Nanobody swaps against the addiction module toxin RelE

The surface this nanobody covers on RelE, an addiction module toxin from Alphaproteobacteria, is a patch of strands bearing hydrophobic side chains and histidines, bordered by loop and helix segments that carry arginines. Every structure and binding outcome here comes from computation, not measurement.

Target sequence: MPEVVFGPAARVEIAEAAAWYEARRAGLGEAFVAEIDHIVGRMKSNSRQFPVLHRGIRRALLRHFPYGLFFLIHPDVIHVLACFHSSRDPRGWRERG

Starting nanobody: QVQLVESGGGLVQAGGSLRLSCAASGRNVSDNAMGWFRQAPGKEREFVAVVSGDSIIIDYAHSVKGRFTISRDNAKNTVYLQMNSLKPEDTAVYYCAVYDDDDNGDTIIYWGQGTQVTVSS

Modelled complex:
Amino acid sequence: MPEVVFGPAARVEIAEAAAWYEARRAGLGEAFVAEIDHIVGRMKSNSRQFPVLHRGIRRALLRHFPYGLFFLIHPDVIHVLACFHSSRDPRGWRERG
Amino acid sequence: QVQLVESGGGLVQAGGSLRLSCAASGRNVSDNAMGWFRQAPGKEREFVAVVSGDSIIIDYAHSVKGRFTISRDNAKNTVYLQMNSLKPEDTAVYYCAVYDDDDNGDTIIYWGQGTQVTVSS
Repeated sequence: MPEVVFGPAARVEIAEAAAWYEARRAGLGEAFVAEIDHIVGRMKSNSRQFPVLHRGIRRALLRHFPYGLFFLIHPDVIHVLACFHSSRDPRGWRERG
Repeated sequence: QVQLVESGGGLVQAGGSLRLSCAASGRNVSDNAMGWFRQAPGKEREFVAVVSGDSIIIDYAHSVKGRFTISRDNAKNTVYLQMNSLKPEDTAVYYCAVYDDDDNGDTIIYWGQGTQVTVSS
């Protein structure tokens, strides 16, 4: 199974979102991170289940939060580039999975 | 069927700057993610930077963040890497990359031939 690595921008974006949710309600940031972890498992199992956004870049939408993970696939590594709120999503939110 | 030609490499003193260019030909790549990798002697090729077709998604290796800037000019079918505050550790062959997807949905990476960057102390 490929390794999943998070780039510096994605790490900051996830941390900021999780902190924002935790400030709204105790435990909500943990739920956000738990959903990220579930998506990481799905990426490792079958990264192709997530649709291509730009050629080479795929998008995995969180189910319970209005965020998407954007990633590239290298032979041995899945590289998560960004974690964007739907208002920043290049294609908009219409293709939530 | 995309050809990638890197340019702008050379010898530079530590603390100096270089700007790499990578011109794509054979087809338009404005919808493709493009990036830069580098390979020092005896090491594996490592990720440096990537930019999405619309320039909204950009990422960097930790070792270059704050010093390197990736950008693209879709009218020229070209990606750039501005390298500032260069260190001897940045010495490597730098490769342009274009990401695509094959008919099976698997990612393909097209590589340039590389341009040498040598940073002397």

Numbering runs sequentially along each chain, without an antibody scheme. Of the three binding loops, CDR1 starts against target Arg55, CDR2 covers target Ile57, Phe70, Leu81 and Phe84, and CDR3 reaches target Arg48, Arg58 and His74. Each mutant is built on the running best, initially this nanobody.

Swapping Asn28 to Thr in CDR1 and Asn104 to Asp in CDR3 leaves the modelled likelihood of binding about the same. Position 28 has no lasting contact either way, and 104 hydrogen-bonds to target Arg48 through its backbone, which may explain the tolerance. Neither swap is kept.

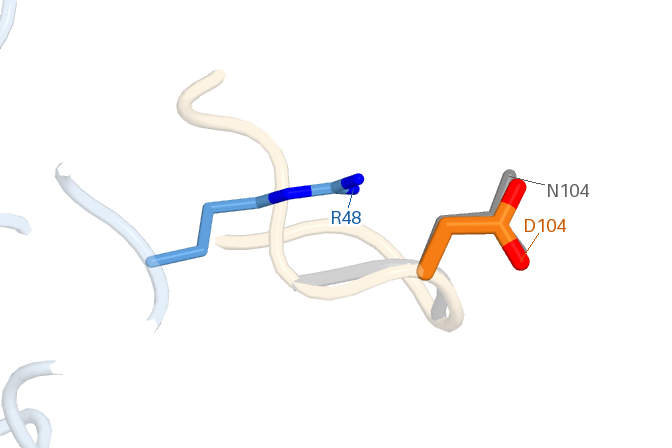
Binder Asn104 to Asp beside target Arg48, with the old side chain gray, the new one orange and target residues blue. These views use one predicted model apiece and draw its polar contacts as dashes; the description keeps to bonds found in a majority of the models.

With Ile57 to Ser in CDR2 and Tyr99 to Asn in CDR3, the mutant is far less likely to bind, by the model, and is dropped. Binder Ile57 had rested against target Ile57, Phe70, Leu81 and Phe84, while Tyr99 lay against target Leu72 and hydrogen-bonded to His74. Smaller polar side chains probably cover these surfaces poorly, though the mutant cannot be placed reliably.

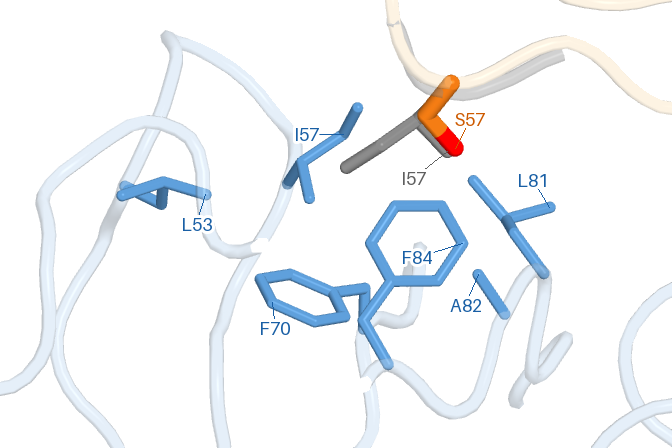
Binder Ile57 to Ser, overlaid on the earlier pose, near target Ile57, Phe70, Leu81 and Phe84.

Asp59 to Phe in CDR2 and Gly105 to Ser in CDR3 make binding less likely in the model. The phenylalanine reaches target Phe70, Ala82 and Phe84 but gives up a hydrogen bond to His79, and the backbone bond from binder 105 moves from target Arg58 to Arg48. The nanobody shifts and loses CDR1 contacts with target Arg55, which may outweigh the added packing. The starting design stays.

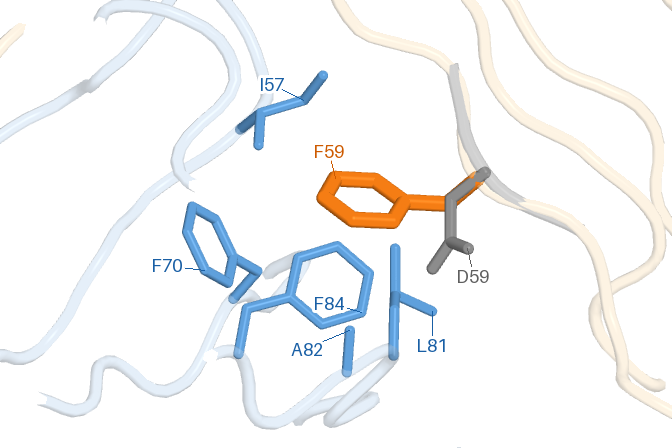
Binder Asp59 to Phe near target Phe70, Leu81, Ala82 and Phe84, with the old binder overlaid on the new pose.

The mutant carrying Asp59 to Ser and, in CDR3, Asp101 to Glu is predicted more likely to bind and becomes the running best. Serine preserves the contacts with target His79 and Leu81. Glutamate keeps those with target Val52 and the Gly56 backbone and, being one carbon longer, also lies against Arg55. That reach plausibly helps, though the swaps are not tested apart.

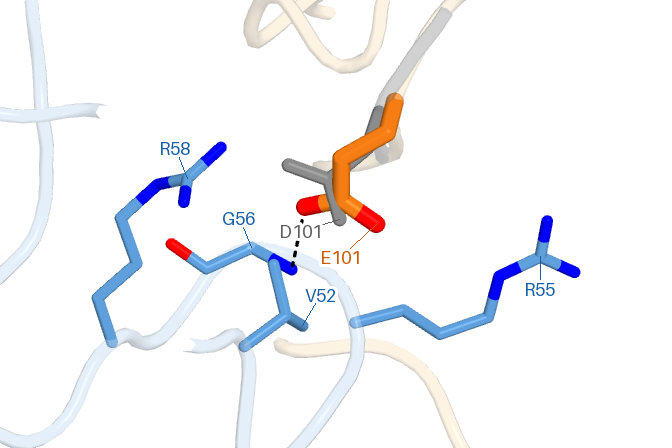
Binder Asp101 to Glu among target Val52, Arg55, Gly56 and Arg58.

Changing Ile58 to Phe in CDR2 and Asp100 to Tyr in CDR3 lowers the computed likelihood of binding. Either residue at 58 only grazes target Leu81. In the running best, Asp100 forms a salt bridge with target Arg55, which the neutral tyrosine hardly reaches, so lost charge pairing is a likely cost. Both swaps are discarded.

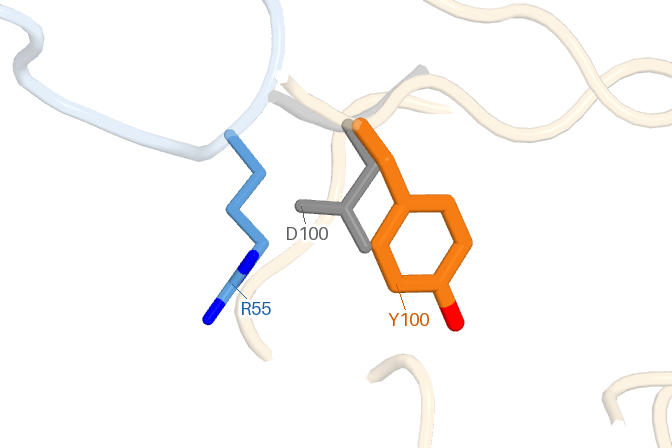
Binder Asp100 to Tyr beside target Arg55.

Ile57 to Trp, paired with Tyr99 to Asn, leaves the nanobody far less likely to bind in the model, and is not kept. No dependable pose emerges. Tryptophan may crowd the site that isoleucine filled around target Phe70, but both mutants with Asn99 fare badly, so losing the tyrosine against target Leu72 and His74 could also explain it.

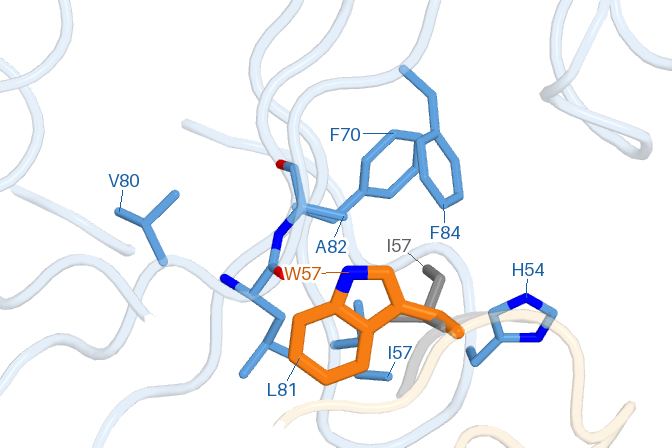
Binder Ile57 to Trp, overlaid on the earlier pose, near target Ile57, Phe70, Leu81 and Phe84.

Gly53 to Ala in CDR2, Ile57 to Leu and Gly105 to Asn together make binding more likely, by the model, and all are carried forward. Alanine meets target His54, where glycine had no stable contact. Leucine holds target Phe70 and Phe84, though not Ile57 or Leu81. Asparagine keeps the backbone bond to target Arg58 and adds hydrogen bonds to Arg58 and the Arg48 backbone. These additions seem to outweigh losses such as the hydrogen bond from binder Asp54 to target His54, but no single swap can take the credit.

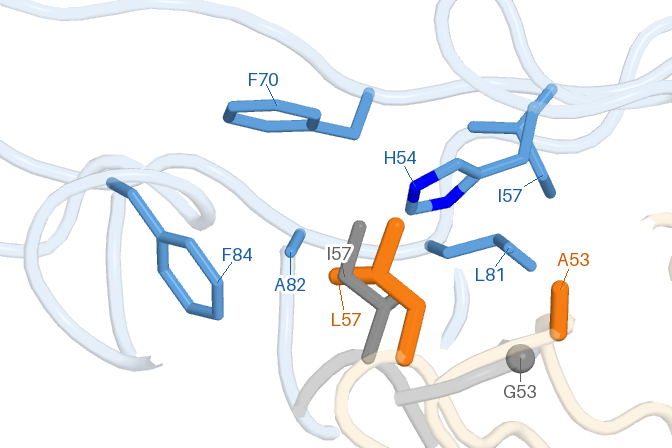
Binder Ile57 to Leu and Gly53 to Ala near target His54, Ile57, Phe70 and Phe84.

After Asp31 to Glu in CDR1 and Thr107 to Ile in CDR3, the model finds binding less likely, so the running best stands. Position 31 keeps its backbone bond to target Arg55, and 107 still touches target Ile73. The contacts do not explain the decline.

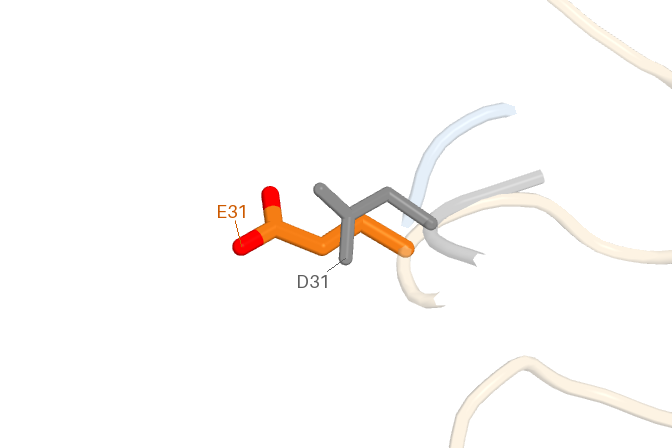
Binder Asp31 to Glu, with no target residue near enough to draw.

The CDR1 swaps Asn32 to Trp and Ala33 to Met give a mutant predicted far less likely to bind. Tryptophan still touches target Arg55, and methionine adds target Leu72 to the alanine's contact with Ile57. However, binder residues 31 and 33 both lose their hydrogen bonds to the Arg55 backbone, suggesting that the bulk disrupts a close main-chain fit. The pair is dropped.

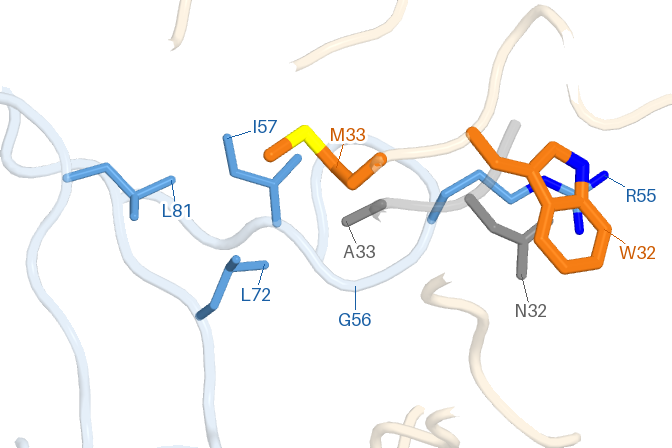
Binder Ala33 to Met and Asn32 to Trp near target Arg55, Ile57 and Leu72.

With Arg27 to Glu in CDR1 and Asn104 to Glu, binding is about as likely as before, by the model. Glu27 removes a positive charge near target Arg55 but finds no steady partner, and 104 keeps its backbone bond to target Arg48. Neither side chain appears to matter much, and the running best is unchanged.

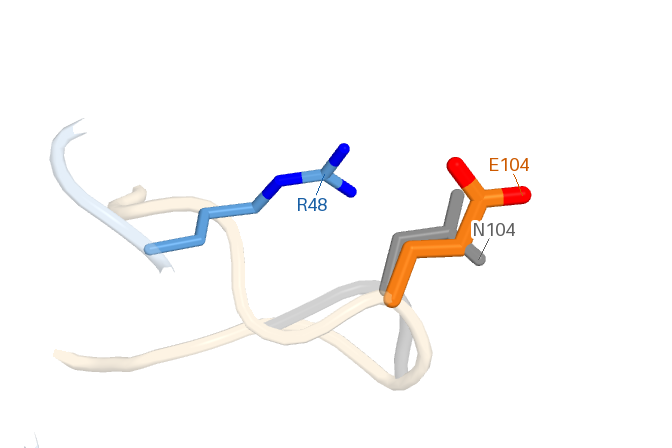
Binder Asn104 to Glu beside target Arg48.

Combining Asn32 to Asp, Glu101 to Asp and Asn105 to Gly makes predicted binding far less likely. Asp32 gains a salt bridge with target Arg55, but the shorter Asp101 no longer touches that arginine, and Gly105 retains only its backbone bond to target Arg58. The CDR3 losses may be responsible, although a cost from Asp32 cannot be excluded. None is kept.

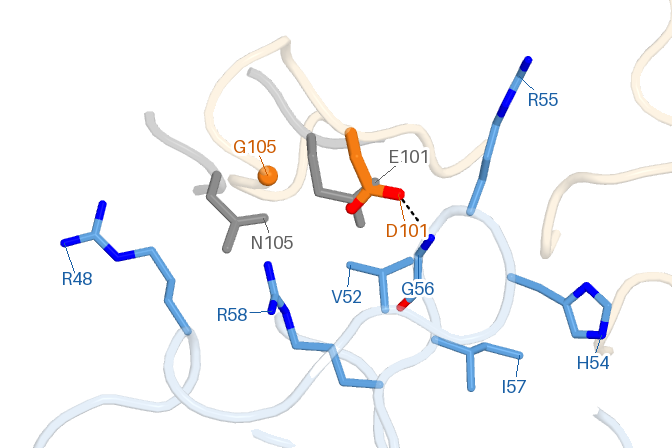
Binder Glu101 to Asp and Asn105 to Gly near target Arg48, Val52, Arg55 and Arg58.

Ser52 to Ile in CDR2 and Asp106 to Tyr in CDR3 sharply reduce the modelled likelihood of binding and are set aside. Serine had sat against target Ile57, and aspartate had formed a salt bridge with target Arg48. Crowding and lost charge pairing are both plausible, but the mutant's placement is too uncertain to tell.

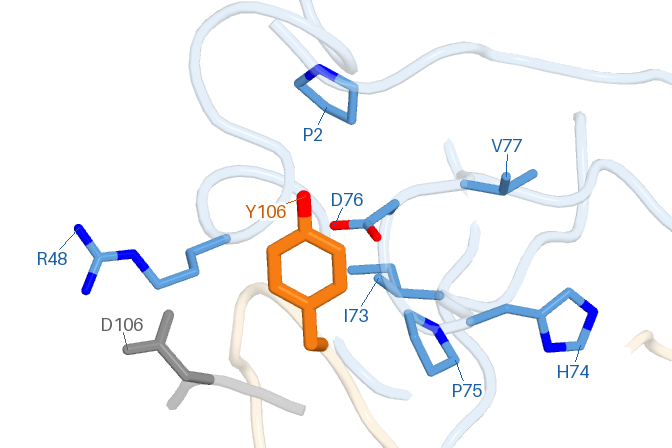
Binder Asp106 to Tyr, overlaid on the earlier pose, near target Arg48, Ile73 and Pro75.

A mutant with Asp54 to Asn in CDR2 and Ile109 to Phe in CDR3 is less likely to bind, by the model, and is dropped. Phenylalanine adds target His74 to the existing Pro75 contact. Meanwhile, residue 54 leaves target His54 for Trp93, and binder Ile56 loses target Phe84, so a disturbed CDR2 may cost more than the ring gains.

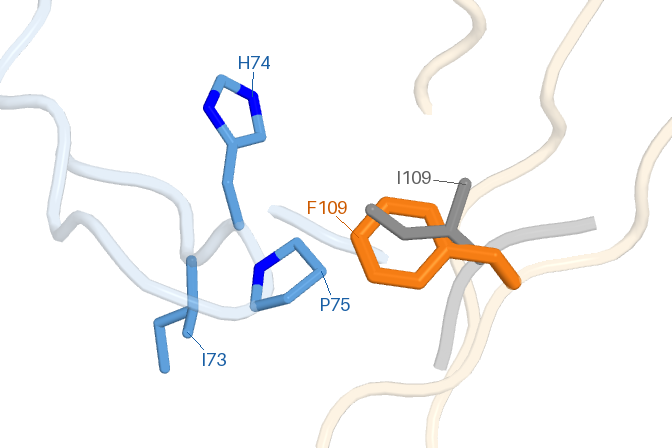
Binder Ile109 to Phe beside target Ile73, His74 and Pro75.

Swapping Ala53 to Asp and Asn105 to Gly makes binding far less likely in the model, and the running best stays. Asp53 adds a hydrogen bond to target His54, but binder Asp31 loses its backbone bond to target Arg55, and the side-chain bonds from 105 to target Arg48 and Arg58 disappear. Both returns to Gly105 accompany large declines, which suggests that asparagine matters, without isolating it.

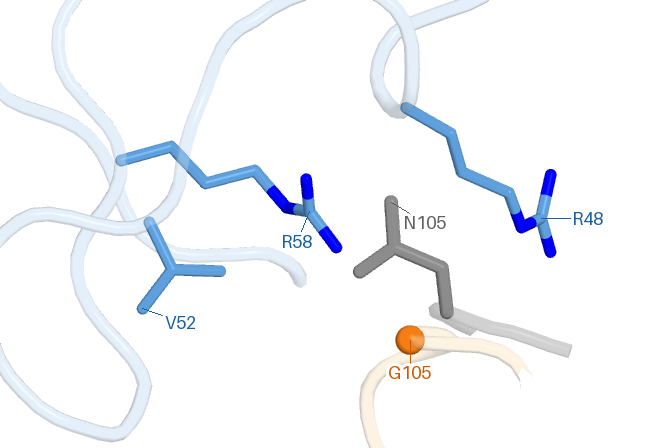
Binder Asn105 to Gly near target Arg48, Val52 and Arg58.

With Ser59 to Asp and, in CDR3, Ile108 to Thr, the nanobody is predicted more likely to bind, and both swaps are kept. Aspartate hydrogen-bonds to target His79 as serine did and also rests against it, while 108 makes no lasting contact in either form. Binder Leu57 gains target Leu81 as binder Val50 loses it. The restored aspartate hints that the earlier gain owed more to Glu101 than to Ser59.

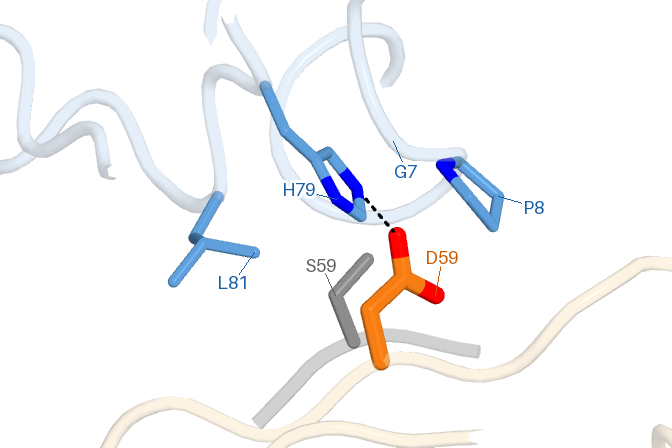
Binder Ser59 to Asp near target Pro8, His79 and Leu81.

Asp31 to Thr, Leu57 to Phe and Glu101 to Lys yield a mutant far less likely to bind, by the model, and it is discarded. Without a trustworthy pose, the fate of the backbone bond from 31 to target Arg55 is unknown. Phenylalanine may overfill the leucine's site by target Phe70 and Phe84, and lysine would bring positive charge to where glutamate lay against Arg55.

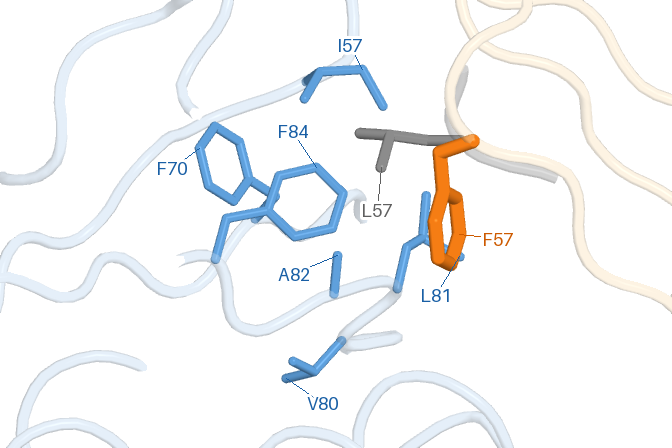
Binder Leu57 to Phe, overlaid on the earlier pose, near target Ile57, Phe70, Leu81 and Phe84.

The overall best carries Gly53 to Ala, Ile57 to Leu, Asp101 to Glu, Gly105 to Asn and Ile108 to Thr. The model places it confidently and finds it far more likely to bind than the starting nanobody.

Final sequence: QVQLVESGGGLVQAGGSLRLSCAASGRNVSDNAMGWFRQAPGKEREFVAVVSADSILIDYAHSVKGRFTISRDNAKNTVYLQMNSLKPEDTAVYYCAVYDEDDNNDTTIYWGQGTQVTVSS

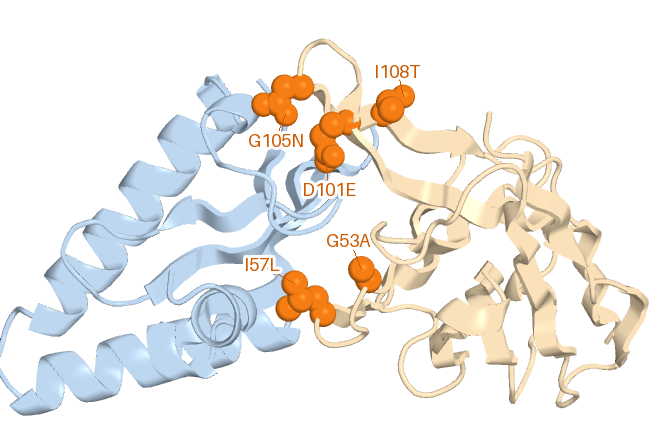
The whole final complex, with the target pale blue, the binder pale orange and side chains that differ from the start as orange spheres.

Because the swaps come in groups, preferences at single positions remain inferences. Over the target's hydrophobic strands, the predictions favor a medium aliphatic side chain such as leucine at binder 57, against target Phe70 and Phe84, and tyrosine at binder 99, against target Leu72 and His74. Nearby, they favor a compact hydrogen-bonding residue such as aspartate at binder 59, facing target His79.

Along the positively charged border, the predictions favor binder Asp100 and Glu101 by target Arg55, binder Asp106 by target Arg48, and binder Asn105 linking target Arg48 and Arg58. Small residues at binder 32, 33, 52 and 53 appear to suit the close approach to the target loop around Arg55, while binder 27, 28 and 104 tolerate the swaps tried. The changes to avoid are those that remove these CDR3 acids, strip side-chain hydrogen bonds from 105, or add bulk that gains packing at the expense of backbone pairing with target Arg55.